# Mutating an antibody Fv against an AraC family regulator

The target is an AraC family transcriptional regulator from Betaproteobacteria.

Target sequence: MFLLLTYTRLGTDDIDKLQRARDLMQSHMDRALTIAYLSAAVGMNECKFKQGFRELFGAPPHRFLQELRMRRAWTLLESGSRVAQAAYAVGYEHPANFSVAFTRYFGRTPKSVR

Starting Fv, with each chain numbered sequentially: VH: QVQLQESGPGLVAPSQSLSITCTVSGFSLTSYNVNWVRQPPGKGLEWLGMISGDGSTLYNSALKSRLSISKDNSKSQVFLKMNSLHTDDTARYYCAREKINALDYWGQGTTVTVSS VL: DIVLTQSPASLSASVGETVTITCRASGNIENYLAWYQQKQGKSPQLLVYYADELADGVPSRFSGSGSGTQYSLKINSLQPDDFGSYYCQHAFTSTMTFGGGTKLEIK

Predicted complex (target, then binder):
């Protein structure tokens, strides 16, 4: 009973749409993935998309995407990728901005992980 | 209990150097970035710089030539040094812990007055 | 460097009202925006990070929103404890920048 109340706002169709949005983030994190784009791609209005995504995945869409990008970048750097290659692979246009974001997120420079 | 506490000289003469110590507890300096922020009396907040867990630094570009940030991980201390002081460097100086690109814990700040 | 422009610079409101403060960035900051409350004589306190995430212990009547270059802090049903100064901040580039502040005063 208690768990059912947790999901009463999201139908099975909404859950399917939100899972497709997560899959888009995972497969296309190198692209510009705005709330407007993701919500339209899965057929949800933006407000319901943001609220539903947070309820289903435990984080807002942009925070979830940042976490995916940073974890992916770490793996790429650890495997020997150059800093610029890791930056582009996770959707940063400018390697300098990537390096700042990475350092602020992990407390370590991208070079220190390579 | 995460805590940060600034200790500084209070009054400093123009053209001299400022040194402030931030003593932290409740977290490791190797795991978190620490930022310095100042606030002139009656005015807004100005970011000065940051030192990361591995000791890398970033500085406010307008102040970079006068700033130095360092730390001693074993003493849980972060240091701010600013050279060539002007009277408009009078402000309350804060250190703050960074988490997720935001400053989640702040010290109480220490007031530095630059006056002859 | 990316400049943050807050508006309004000051705002008077009554207890129970809803207010909105805006923060405009001179370039896209990709939701790396935080909001702080500073009561007179005190250190700033984090309210919102990553544009719309409430910090621990912050009442739900506070909410952040926005994307790209335009961001907002909304305070529903103002309480006496909500009066003070509010600052936005970004850390998208190597320079962390604060907005100029908004002073929220009791009407």

All structures and outcomes here are computed predictions, and none has been checked by experiment.

## Heavy-chain N35G and light-chain D52N

Swap in these two mutations and the Fv ends up a weaker predicted binder. They remove an amide from CDR-H1 and a negative charge from CDR-L2. Neither the start nor this variant can be placed reliably on the target, so contacts offer no explanation. The start remains the baseline, the best design so far.

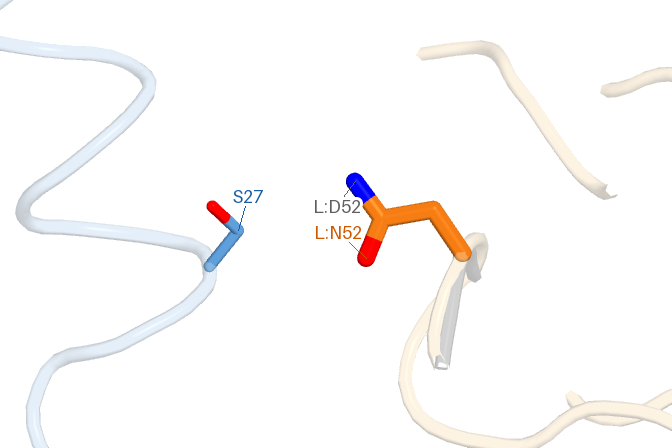
Light-chain D52N near target S27, with the old binder overlaid on the new pose (old side chain gray, new one orange, target residues blue). Here and below, any dashes link polar atoms that lie close in one sampled model; a bond that most other predictions lack is treated as absent in the text.

## Heavy-chain G53D

In the G53D variant, the modelled interaction is weakened. Aspartate adds charge to CDR-H2 and allows less backbone freedom than glycine, but without a dependable pose neither effect can be blamed.

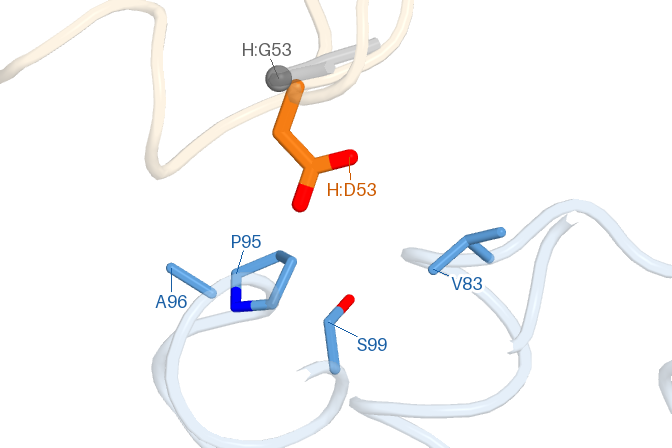
Heavy-chain G53D with target V83, P95, A96 and S99, the old binder overlaid on the new pose.

## Heavy-chain S52E and light-chain Y49D/Y50I

According to the model, this combination likely diminishes binding. It adds two acidic groups and removes two aromatic rings, and the Fv's position remains uncertain.

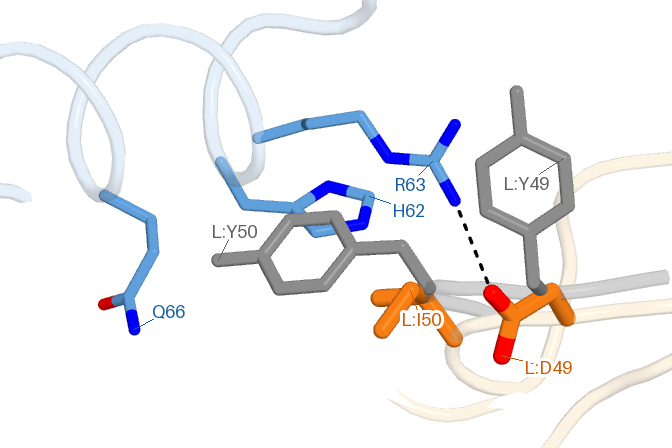
Light-chain Y49D/Y50I with target H62, R63 and Q66.

## Heavy-chain N33G/L58G

Once N33G/L58G is made, the Fv is expected to grip more loosely than the baseline. CDR-H1 and CDR-H2 each lose a side chain, again with no trustworthy contacts to interpret.

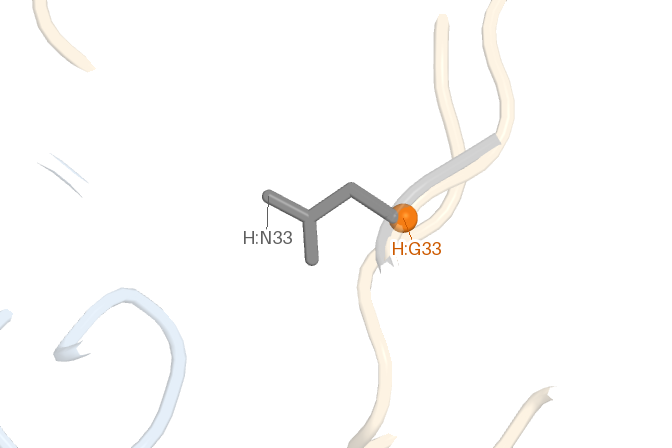
Heavy-chain N33G, the old binder overlaid on the new pose, with no target residue close enough to draw.

## Light-chain D52L/E53M/S94K

What this variant does to predicted binding is reduce it. Two CDR-L2 acids become hydrophobic and CDR-L3 gains a positive charge. No clear binding mode emerges, and the start is still the baseline.

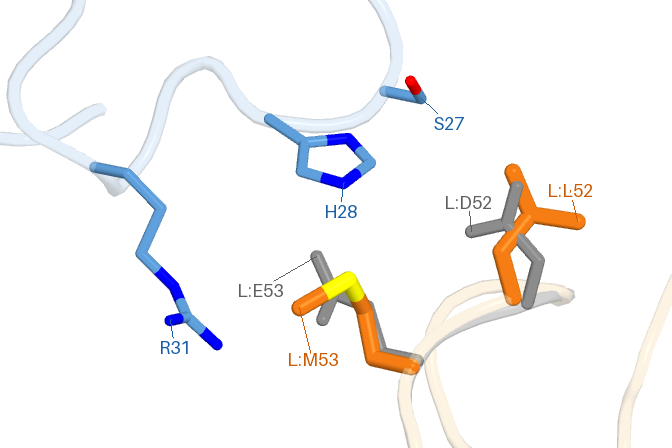
Light-chain D52L/E53M with target S27, H28 and R31, the old binder overlaid on the new pose.

## Light-chain Y49L/F92L

Swap in Y49L/F92L and the Fv becomes a stronger predicted binder. It now takes a definite position on the target. Yet framework L49 makes no lasting contact, and L92 in CDR-L3 only grazes target N97 and V100. Such light contacts do not explain the gain, which may be indirect. Both mutations enter the baseline.

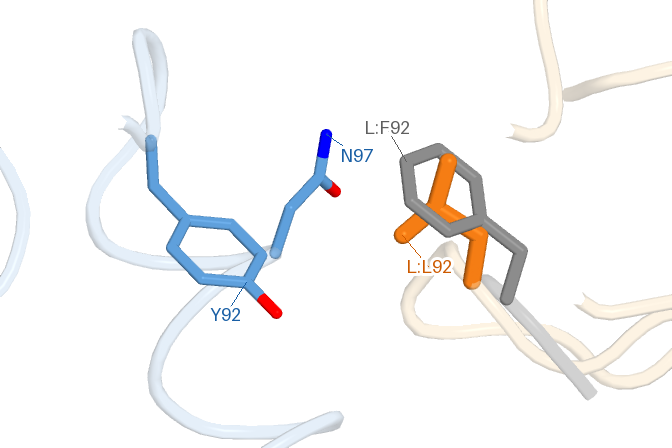
Light-chain F92L with target Y92 and N97.

## Heavy-chain S56A and light-chain Y32H/Y50F

In this variant, the computed interaction is about preserved. Light-chain H32, like the tyrosine before it, offers a polar ring that rests against target Q66 and hydrogen-bonds to it. Light-chain F50 still lies against target R63 and Q66, but loses the contacts with H62 and the hydrogen bond to Q66. Heavy-chain A56 brushes target T103 as well as T109. The effects may be small or may cancel, and the baseline stays.

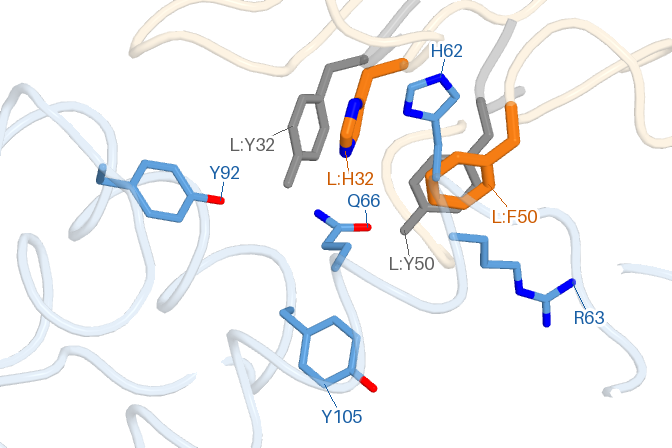
Light-chain Y32H/Y50F with target H62, R63, Q66, Y92 and Y105.

## Heavy-chain L58Y and light-chain Y50H/L92Y

The model indicates that these mutations likely enhance binding. Heavy-chain L58 meets only target V100, whereas Y58 also reaches T103 and hydrogen-bonds to it. A ring tipped with a hydroxyl suits this partly nonpolar, partly polar patch.

Light-chain H50 stays against target H62 and R63 but gives up the tyrosine's hydrogen bonds and its contact with Q66. Light-chain Y92 skims target Y92 and N97. Heavy-chain Y58 is a plausible contributor, though it is not tested alone. All three carry forward.

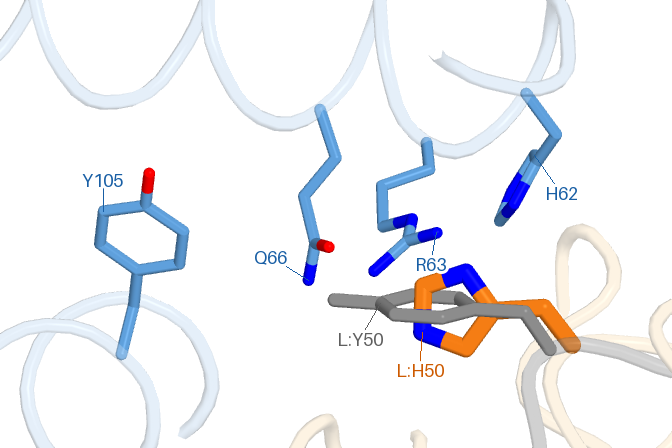
Light-chain Y50H with target H62, R63, Q66 and Y105.

## Heavy-chain S52D/Y58K

With S52D/Y58K made, the Fv is predicted to grip far more loosely than the baseline. It no longer has a reliable pose. In the baseline, the small S52 sits against target G107 while Y58 covers target V100 and T103. Charged side chains may fit poorly against these uncharged partners, and either mutation could be responsible. Both are discarded.

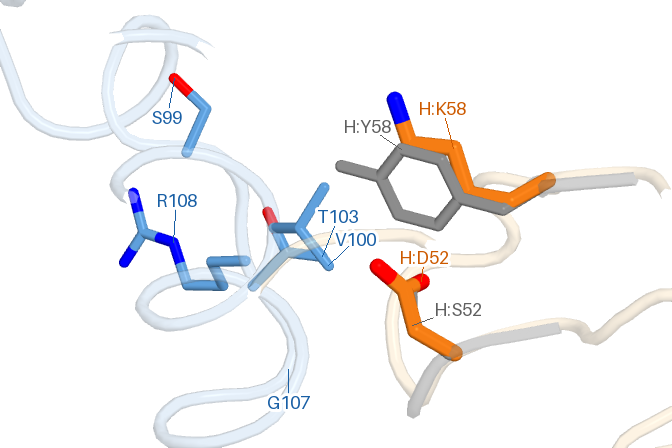
Heavy-chain S52D/Y58K overlaid on the earlier pose, with target S99, V100, T103, G107 and R108.

## Heavy-chain N33D and light-chain A91I/S94V

The predicted effect of this variant is a large reduction in binding. Its placement also becomes uncertain. All three original residues adjoin target R104: heavy-chain N33 hydrogen-bonds to its backbone, and light-chain A91 and S94 touch the residue lightly. Aspartate lacks asparagine's side-chain hydrogen-bond donor, and the branched replacements may crowd the arginine. The baseline is kept.

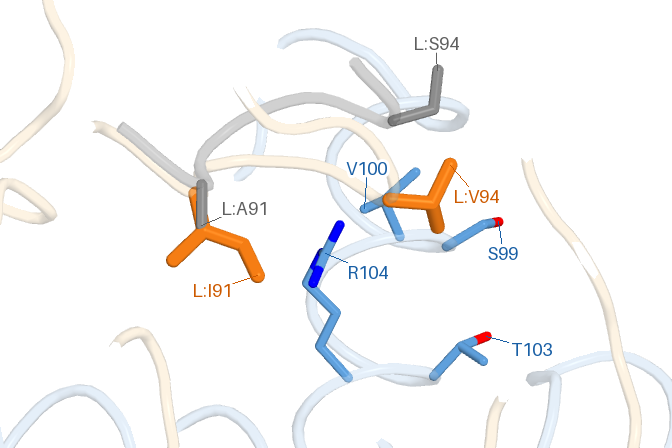
Light-chain A91I/S94V overlaid on the earlier pose, with target S99, V100, T103 and R104.

## Heavy-chain D54E

From what the model says, D54E likely enhances binding. Both residues lie against target R108 and form a backbone-to-backbone hydrogen bond with target G107. The longer glutamate may sit more comfortably beside the arginine, but no new salt bridge appears, and heavy-chain Y58 loses its hydrogen bond to target T103. The gain belongs to this single mutation even though the contacts leave it unexplained. E54 joins the baseline.

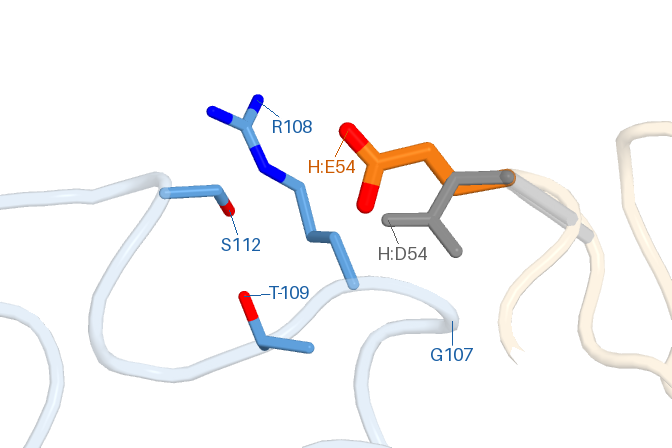
Heavy-chain D54E with target G107, R108, T109 and S112.

## Light-chain E53D/T93S/S94A

Once these mutations are made, the modelled grip is looser than the baseline's. D53 keeps the contact with target P60 and the salt bridge to R63, and adds a bridge to R54. S93 loses a faint contact with target R104, while A94 gains one with target N97. An extra salt bridge thus does not guarantee a better design, and the variant is dropped.

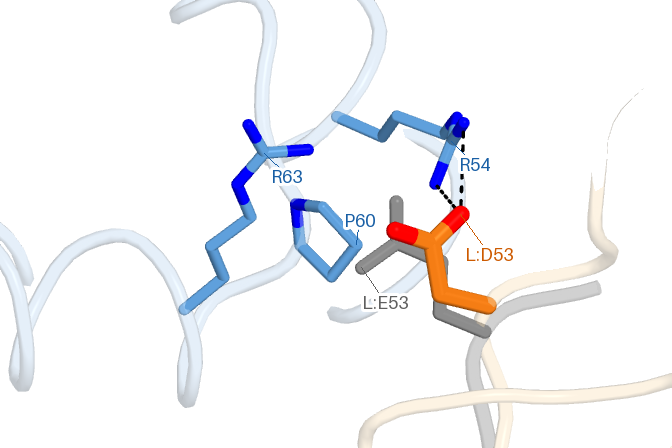
Light-chain E53D with target R54, P60 and R63.

## Light-chain Y32A/Y92W

What Y32A/Y92W does to computed binding is reduce it sharply. Light-chain Y32 leans on target Q66 and hydrogen-bonds to target Q66 and Y92, while alanine maintains none of this. At light-chain position 92, tryptophan shifts the contact from target N97 to target Y92, and light-chain A91 settles against target R104. Losing the polar ring at position 32 is the likelier cause, although tryptophan may contribute. Neither is retained.

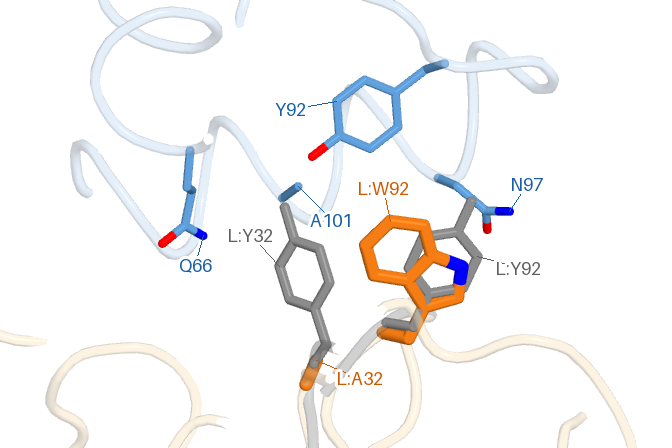
Light-chain Y32A/Y92W with target Q66, Y92, N97 and A101.

## Heavy-chain S56T and light-chain L49Y

Swap in this pair and the Fv is predicted to bind more strongly. Heavy-chain S56 only brushes target T103 and T109, whereas T56 fits against both, perhaps because its extra methyl group fills a gap. Light-chain Y49, restored from the start, grazes target R63, and a salt bridge between light-chain D52 and target K50 is lost. The closer fit is an appealing explanation, but the two effects cannot be separated. Both enter the baseline.

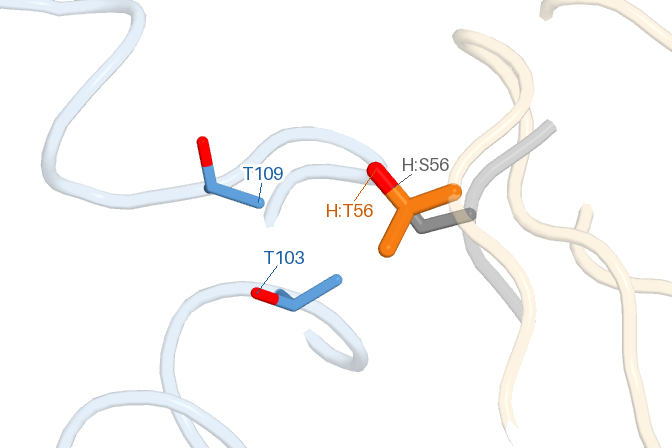
Heavy-chain S56T with target T103 and T109.

## Light-chain S94A

In the S94A variant, the predicted interaction is essentially preserved. Alanine makes the same glancing contacts with target V100 and R104, suggesting that the serine hydroxyl contributes little. The baseline keeps S94.

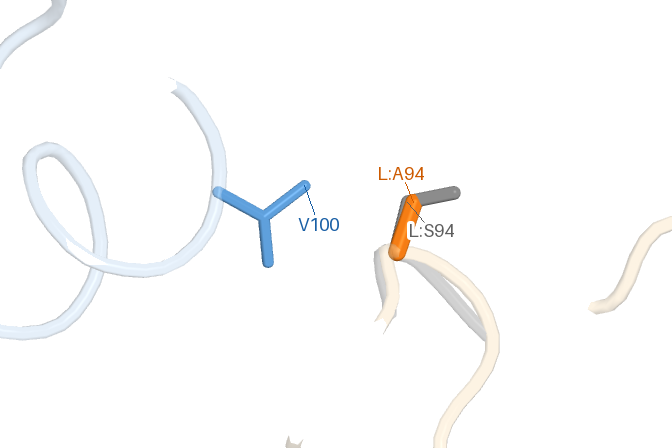
Light-chain S94A with target V100.

## Light-chain T93S/S94A

By the model's account, T93S/S94A likely diminishes binding. Since S94A alone is about neutral, the loss points to T93S, at least in this pairing, and it may also have hurt the earlier E53D/T93S/S94A variant. The light contacts with target N97, V100 and R104 persist, so they give no reason. Threonine's branch might help shape CDR-L3. The baseline stands.

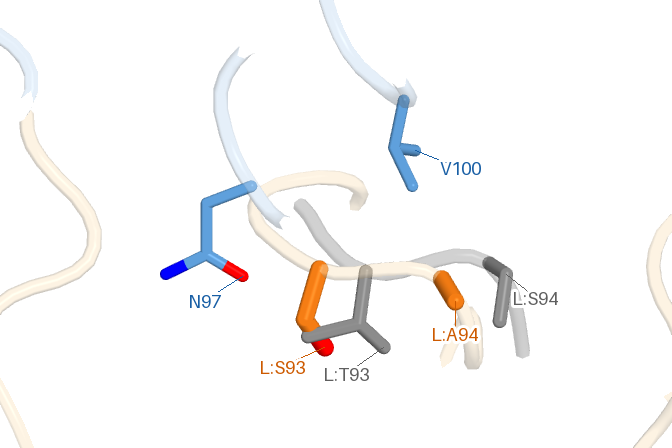
Light-chain T93S/S94A with target N97 and V100.

## Heavy-chain D54E/S56T/L58Y and light-chain Y50H/F92Y together

The best design overall carries these mutations. It is predicted to bind far better than the start, with a confidently modelled interface.

Final sequence: VH: QVQLQESGPGLVAPSQSLSITCTVSGFSLTSYNVNWVRQPPGKGLEWLGMISGEGTTYYNSALKSRLSISKDNSKSQVFLKMNSLHTDDTARYYCAREKINALDYWGQGTTVTVSS VL: DIVLTQSPASLSASVGETVTITCRASGNIENYLAWYQQKQGKSPQLLVYHADELADGVPSRFSGSGSGTQYSLKINSLQPDDFGSYYCQHAYTSTMTFGGGTKLEIK

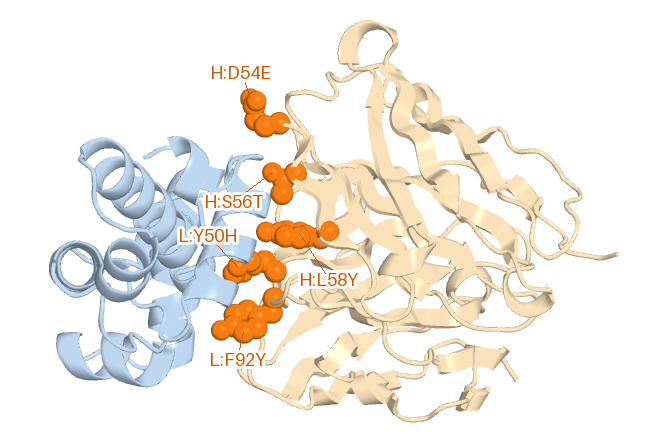
The final complex, with the target pale blue, the binder pale orange and the side chains that differ from the start as orange spheres.

## What this target wants from a binder

The predictions favor acidic partners for two target arginines. Heavy-chain E98 forms a salt bridge with R104, while heavy-chain M50 lies against that arginine and heavy-chain N33 bonds to its backbone. Light-chain E53 pairs with target R63, flanked by heavy-chain I100 and light-chain H50. Heavy-chain M50, E98 and I100 are never mutated, so their roles rest on the modelled structure alone.

Along CDR-H2, the favored side chains are a small serine at 52 against target G107, glutamate at 54 beside R108, threonine at 56 against T103 and T109, and tyrosine at 58 over V100 and T103. On the light chain, polar rings at 32 and 50 suit the surface around target H62, Q66 and Y92. Tyrosine at light-chain 92 covers target N97, threonine appears preferable to serine at 93, and either serine or alanine serves at 94.

The predictions argue against adding charge at heavy-chain 33, 52 and 58, enlarging light-chain 91 and 94, or removing the ring at light-chain 32. Each of these warnings comes from mutations made in combination, so the individual costs remain uncertain.